# Nanobody substitutions against an archaeal ATP-cone domain-containing protein

Target, an ATP-cone domain-containing protein from Archaea: MATNVVKKSGEKEPFEHKKIVDSILTTGAPPDVAAQIADEVEEAVEEEVSTEQIRNMVLQKLGNIKQEWVDSWKEYEKTKGEE

Starting nanobody, numbered sequentially along the chain: QVQLQESGGGLVQAGGSLRLSCAASGSIFDILRMGWYRQAPGKQRELVAAITNIGATNYANSVKGRFTISRDNAANTVYLQMNSLKPEDTAVYYCNVFVAISERVYGNYWGQGTQVTVSS

Predicted structure:
């Protein structure tokens, strides 16, 4: 059963593990951390989830390990606008 | 399987420059991140610089403003330009490449390491 992600625009797209990994990697977090968090998020989400819900789950998991990565994520968001 | 070819290390006087290169080849679907880590004697391996497939860069605070990472996607090659080198930069530098094999399957590859020695 495929999970759909609802973007802020209202557009729906399939859940993509790699996109979560890509986003986490921008923080400087190690690849094994990125892959593990993406696995945990995928396991935790239901059939439909918003990008904001995914973002919050990812940031919580990153913050449990190293706050610096959460700060980097938020700084990246500012430079790319409202992603 | 992925092969990494590193080059560019050596001995240099403080204040000098070196450029490291690392070329990835083999069965590569997508290279998510490329970069360098370094390890000095008695220290843990640390991230020096990394660049993602979308161009996001990360630098250790100790190298910001002196080191520049760039990537040539056509050649699957990453470069680290190291300027204003200091004795504290002395370490073995390891290329690191993180690739996607499939949607959920990844490979994390390390180079053999290149010695960089900065003397006064």
């Amino acid at each position: 059963m495929a999970t759909n992600v609802v973007k802020k625009s209202g557009e729906k797209e399939p859940f993509e593990h790699k996109k979560i990994v890509d986003s986490i990697l921008t923080t400087g977090a190690p690849p094994d951390v990125a892959a593990q968090i993406a696995d945990e998020v995928e396991e935790a989400v239901e059939e439909e989830v918003s990008t904001e819900q995914i973002r919050n789950m990812v940031l919580q998991k990153l913050g449990n390990i190293k706050q610096e990565w959460v700060d980097s994520w938020k700084e990246y968001e500012k430079t790319k606008g409202e992603e | 399987q992925v092969q990494l070819q590193e080059s560019g290390g050596g001995l240099v006087q403080a204040g000098g420059s070196l450029r490291l290169s690392c070329a990835a080849s083999g069965s590569i679907f997508d290279i998510l991140r490329m970069g360098w880590y370094r390890q000095a004697p008695g220290k843990q391996r640390e991230l020096v610089a990394a660049i993602t497939n979308i161009g996001a860069t990360n630098y250790a605070n100790s190298v910001k403003g002196r080191f520049t990472i760039s990537r040539d996607n056509a050649a699957n090659t990453v470069y680290l330009q190291m300027n204003s080198l200091k004795p504290e930069d002395t370490a073995v530098y390891y290329c690191n490449v993180f690739v996607a094999i499939s949607e959920r399957v990844y490979g994390n590859y390390w180079g053999q390491g290149t010695q960089v020695t900065v003397s006064s």

All structures and outcomes below were computationally predicted and have not been tested experimentally.

## Round 1: F98Y/N108D

In the nanobody's CDR3, F98 lay against target L25 and P31, and N108 grazed P31. Predicted binding was essentially unchanged, so the parent sequence was kept. Y98 preserved both contacts, suggesting room for a hydroxyl, while D108 had no steady partner. Nanobody N58 lost its hydrogen bonds to the target backbone, and N53 gained one to target D22.

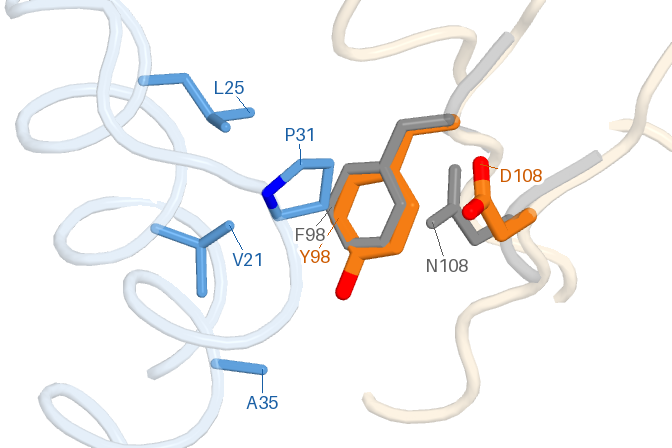
F98Y/N108D near target V21, L25, P31 and A35, with old side chains gray, new ones orange and target residues blue. The close-ups each come from a single predicted structure, whose polar contacts are dashed; a bond that most other predictions lack is treated as absent in the text.

## Round 2: L32F/N53K

L32 in CDR1 contacted target K18 and L25, whereas N53 in CDR2 only brushed K18 and D22. The pair was predicted to weaken binding greatly and was discarded. No reliable pose emerged. The larger F32 ring may have crowded the target helix, but neither substitution was tested alone.

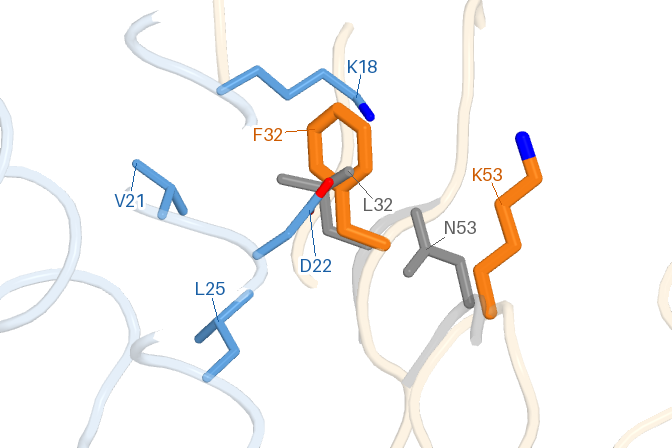
L32F/N53K laid onto the parent pose, near target K18, V21, D22 and L25.

## Round 3: N53R

Here only N53, with its marginal contacts to target K18 and D22, was replaced. The variant ranked higher and became the parent sequence. R53 formed a salt bridge with D22, although nanobody R33 lost a hydrogen bond to the backbone of target A29. The long, positive side chain probably helped by reaching a carboxylate that asparagine had hardly engaged.

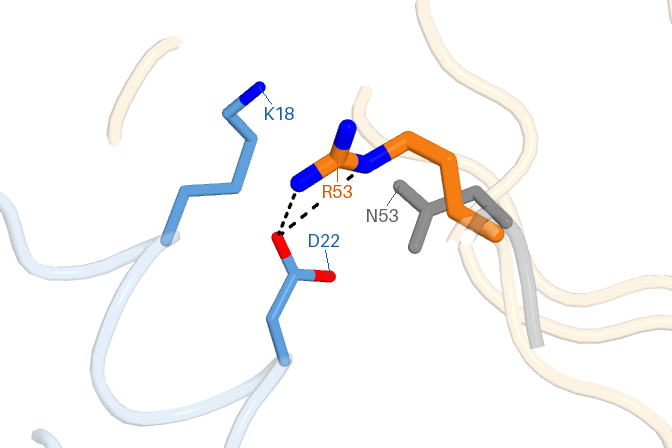
N53R near target K18 and D22.

## Round 4: D30Q/Y106D

D30 in CDR1 formed a salt bridge with target K18. Y106 in CDR3 hydrogen-bonded to target H17 and rested against H17, V21 and A35. The variant came out far behind in the prediction and was dropped. It could not be placed confidently. Removing both a charge pair and an aromatic ring plausibly explained the loss, though their shares were unknown.

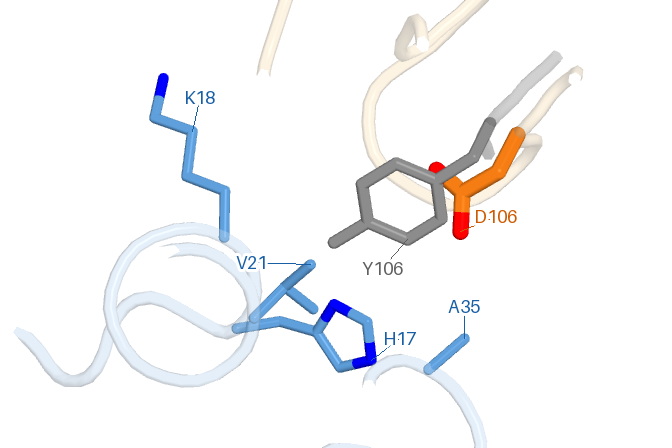
Y106D near target H17, K18, V21 and A35.

## Round 5: L32V/Y106H

Nanobody L32 touched target K18, and Y106 covered target H17, V21 and A35. This pair ranked lower, leaving the parent sequence in place. V32 only skimmed V21, D22 and L25, and H106 scarcely reached H17 and A35. The salt bridge from nanobody D30 to K18 also disappeared. Both replacements were smaller, which probably loosened the fit despite added contacts from CDR2.

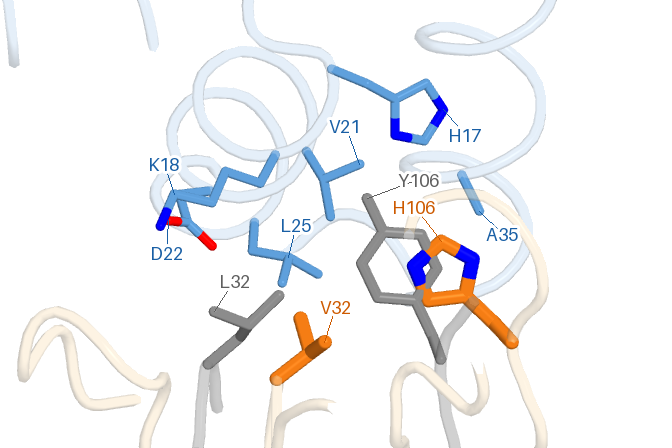
L32V/Y106H near target H17, K18, V21, D22, L25 and A35.

## Round 6: A100L/Y106F

In CDR3, A100 made faint contact with target K18, while Y106 supplied the hydrogen bond to target H17. The result was a large predicted loss, and the pair was set aside. No dependable pose was found. Phenylalanine keeps the ring but lacks the hydroxyl, so that bond may have mattered, although leucine at 100 could also have been responsible.

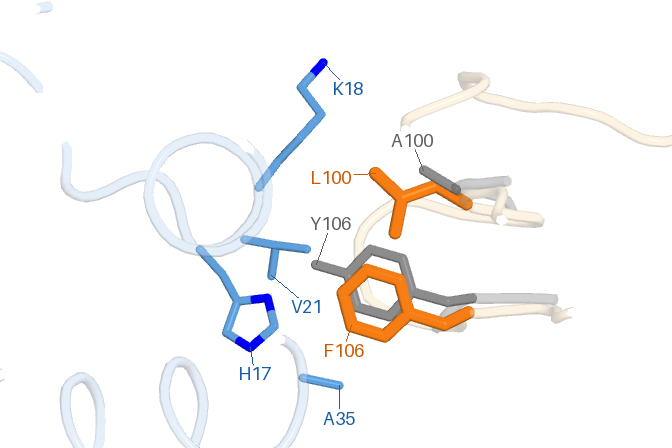
A100L/Y106F near target H17, K18, V21 and A35.

## Round 7: F98L

The ring of nanobody F98 lay across target L25 and P31. By the model, the leucine variant was much less likely to bind, and F98 was retained. The complex had no trustworthy pose. Leucine is also hydrophobic, so this patch seemed to require the breadth or flatness of an aromatic ring.

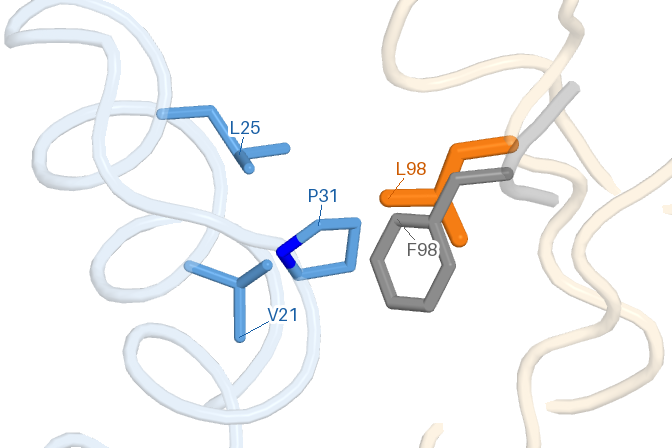
F98L near target V21, L25 and P31.

## Round 8: Y106H

Nanobody Y106, which contacted target H17, V21 and A35, was now replaced alone. The substitution ranked far lower and was rejected. Without a credible pose, the cause could only be inferred: histidine's shorter, more polar ring may not both cover V21 and hydrogen-bond to H17. Why the loss was milder alongside L32V remained unclear.

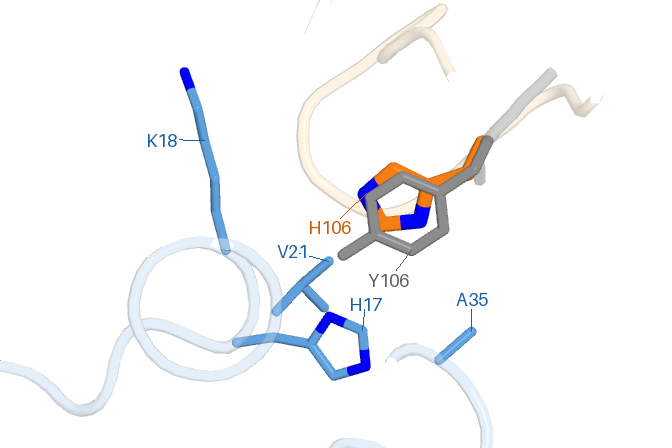
Y106H near target H17, K18, V21 and A35.

## Round 9: N58D

N58 in CDR2 sat against target G28, a loop residue, and hydrogen-bonded to its backbone. Aspartate was predicted to weaken binding sharply and was not adopted. D58 made no lasting target contact. Since N58 had disengaged in round 1 without a net penalty, the likelier problem was a negative charge near backbone carbonyls.

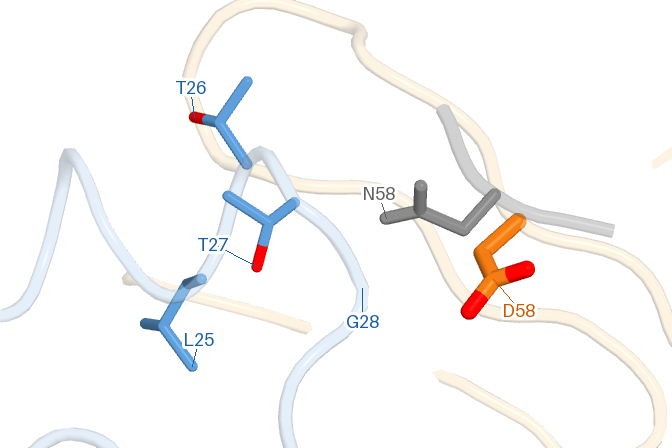
N58D near target L25, T26, T27 and G28.

## Round 10: A56Q

The methyl group of A56 in CDR2 met target T26. Glutamine came out far behind in the prediction, so alanine stayed. Q56 touched T26 and also target Y76, but nanobody R33, T52 and I54 lost contacts with target P31, L25 and T26, respectively. The longer side chain may have pushed its neighbors away from the surface.

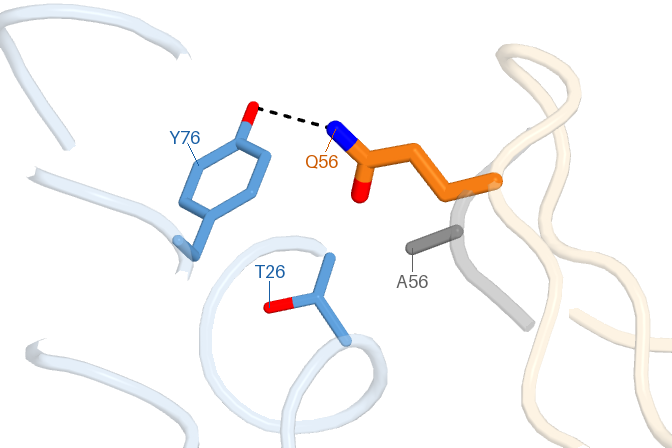
A56Q near target T26 and Y76.

## Round 11: A100H

A100 in CDR3 was barely within reach of target K18. Histidine produced a predicted gain and was carried into the parent sequence. H100 settled against K18, while nanobody Y106 lost contact with target A35. The ring probably filled space that alanine had left open, offering a flat, polar surface to the lysine side chain.

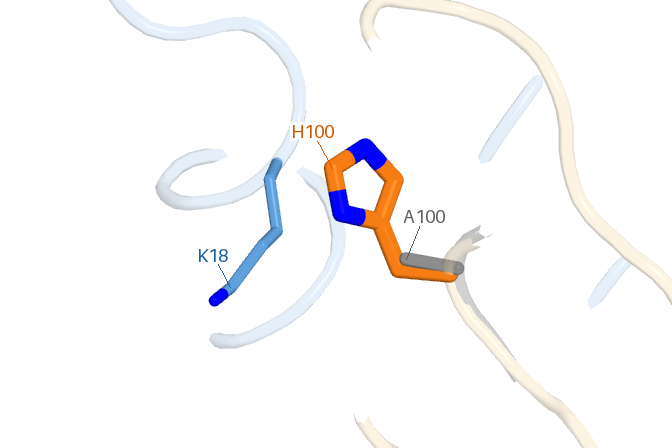
A100H near target K18.

## Round 12: F98A

Nanobody F98 still bridged target L25 and P31. Trimming it to alanine gave a large predicted loss, and the parent sequence stood. A98 touched only P31, and nanobody T52 also left L25. New hydrogen bonds from nanobody R33 to the backbone of target G28 and A29 apparently could not compensate for the missing ring.

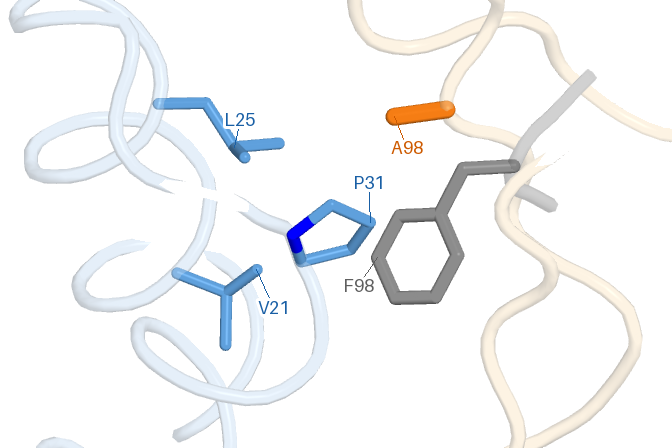
F98A near target V21, L25 and P31.

## Round 13: I54L/E103G

I54 in CDR2 contacted target T26 and Y76, and E103 in CDR3 grazed target H17. Together the substitutions were predicted to strengthen binding, and both entered the parent sequence. L54 lay against D22 and T26, with a backbone hydrogen bond to Y76, while G103 remained peripheral. Nanobody R104, already paired with target E42, added salt bridges to D39 and E43. Removing a negative charge and loosening the loop may have let R104 reach this acidic patch, but the gain could not be assigned to either substitution.

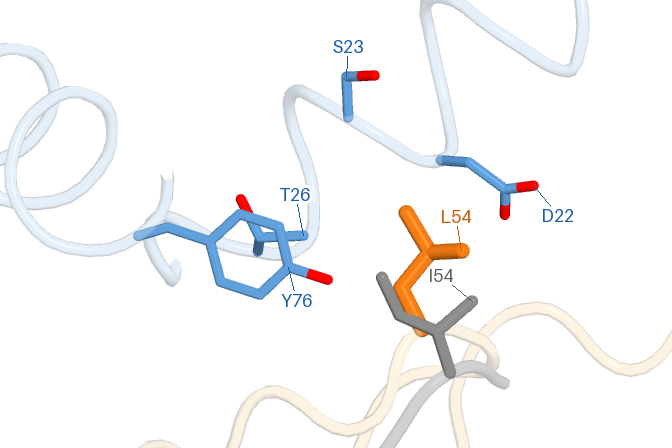
I54L near target D22, S23, T26 and Y76.

## Round 14: H100M

Nanobody H100 rested against target K18. The methionine variant ranked much lower and was discarded. M100 still touched K18, but nanobody L54 lost its hydrogen bond to target Y76, and A56 lost contact with Y76 too. These shifts did not clearly explain so large a drop, though histidine's shape or polarity may have mattered more than bulk.

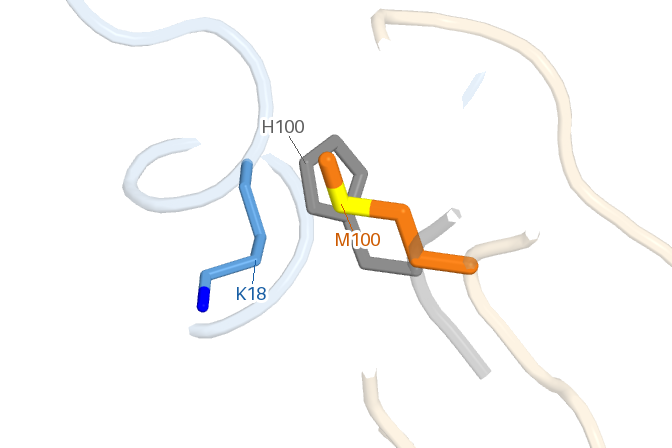
H100M near target K18.

## Round 15: N58S

By this stage, nanobody N58 simply leaned on target G28. Serine left the prediction about level, and the parent sequence was unchanged. S58 hardly reached G28, and the same links to target Y76 were lost as in round 14. This tolerance supported the inference that aspartate had been penalized for its charge.

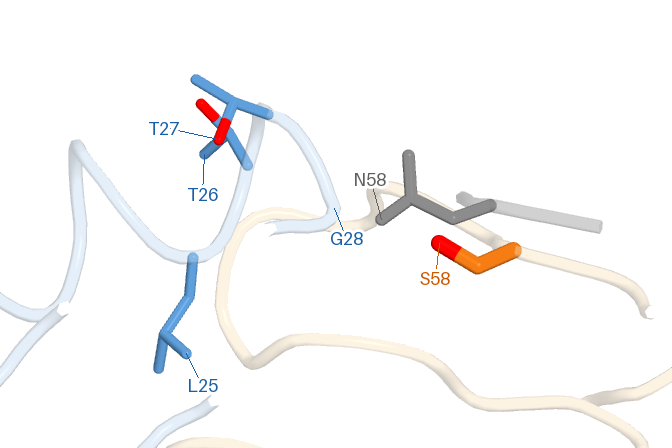
N58S near target L25, T26, T27 and G28.

## Round 16: R33Q

R33 in CDR1 ran alongside target L25 and P31. Glutamine ranked about the same and was not carried forward. Q33 kept only the L25 contact, and nanobody L32 lost its own contact with L25. A positive charge therefore seemed unnecessary beside these nonpolar residues.

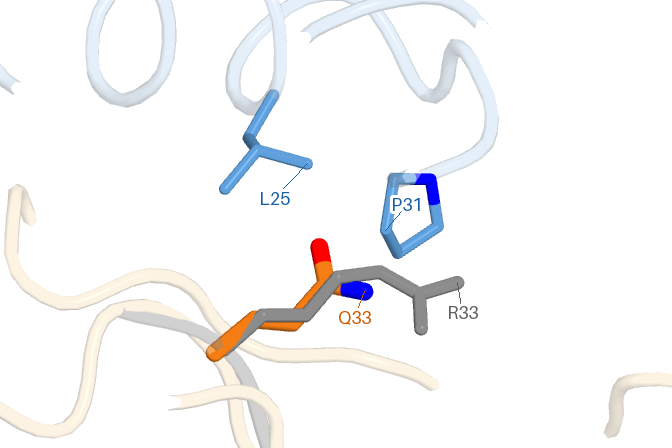
R33Q near target L25 and P31.

## Round 17: L54V/F98Y

Nanobody L54 touched target D22 and T26 and hydrogen-bonded to Y76, while F98 covered target L25 and P31. There was no clear predicted gain or loss, so the parent sequence remained. V54 contacted only Y76, and Y98 only P31. As in round 1, an aromatic replacement at 98 appeared acceptable, and the hydrogen bond from position 54 seemed dispensable.

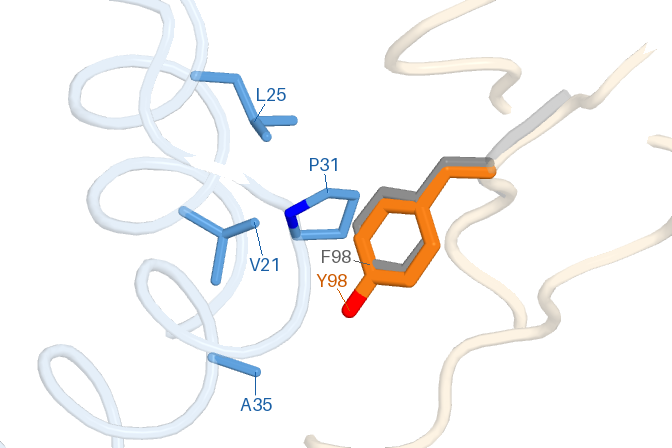
F98Y near target V21, L25, P31 and A35.

## Round 18: L54I/R104I

L54 lay beside target D22, T26 and Y76. R104 in CDR3 contacted target H17 and formed salt bridges with D39, E42 and E43. The model made this variant far less likely to bind, and it was rejected. No convincing pose was obtained. Earlier parents had accommodated I54, so losing arginine's charge was the more probable cause, although R104I was not tested alone.

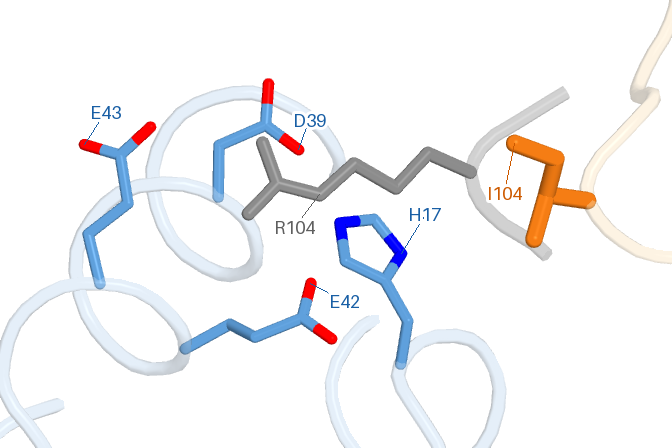
R104I laid onto the parent pose, near target H17, D39, E42 and E43.

## Final design and the target's preferences

The best design, from round 13, carried N53R/I54L/A100H/E103G. It ranked far higher than the starting nanobody, with moderate confidence in its predicted interface.

Final sequence: QVQLQESGGGLVQAGGSLRLSCAASGSIFDILRMGWYRQAPGKQRELVAAITRLGATNYANSVKGRFTISRDNAANTVYLQMNSLKPEDTAVYYCNVFVHISGRVYGNYWGQGTQVTVSS

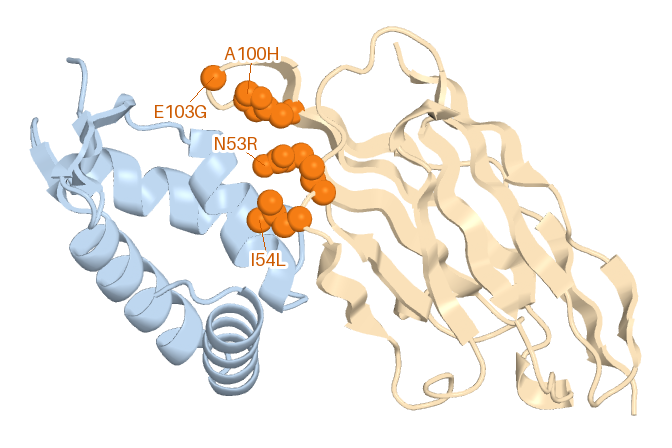
The final complex, with the target pale blue, the nanobody pale orange and side chains that differ from the start as orange spheres.

The predictions favored two aromatic anchors in the nanobody: F98, or possibly tyrosine, over target L25 and P31, and Y106 against target H17 and V21. Around them, they favored R53 opposite target D22 and H100 against target K18. The salt bridges from nanobody R104 to target D39, E42 and E43, and from nanobody D30 to K18, also appeared worth keeping, though neither residue was changed alone. The same caveat applied to L32 beside target L25 and to G103.

Near target T26 and G28, the predictions favored an aliphatic residue at nanobody position 54, a small one at 56 and an uncharged one at 58, while position 33 accepted arginine or glutamine. They argued against removing the ring at 98, replacing Y106, or introducing methionine at 100, glutamine at 56 or aspartate at 58.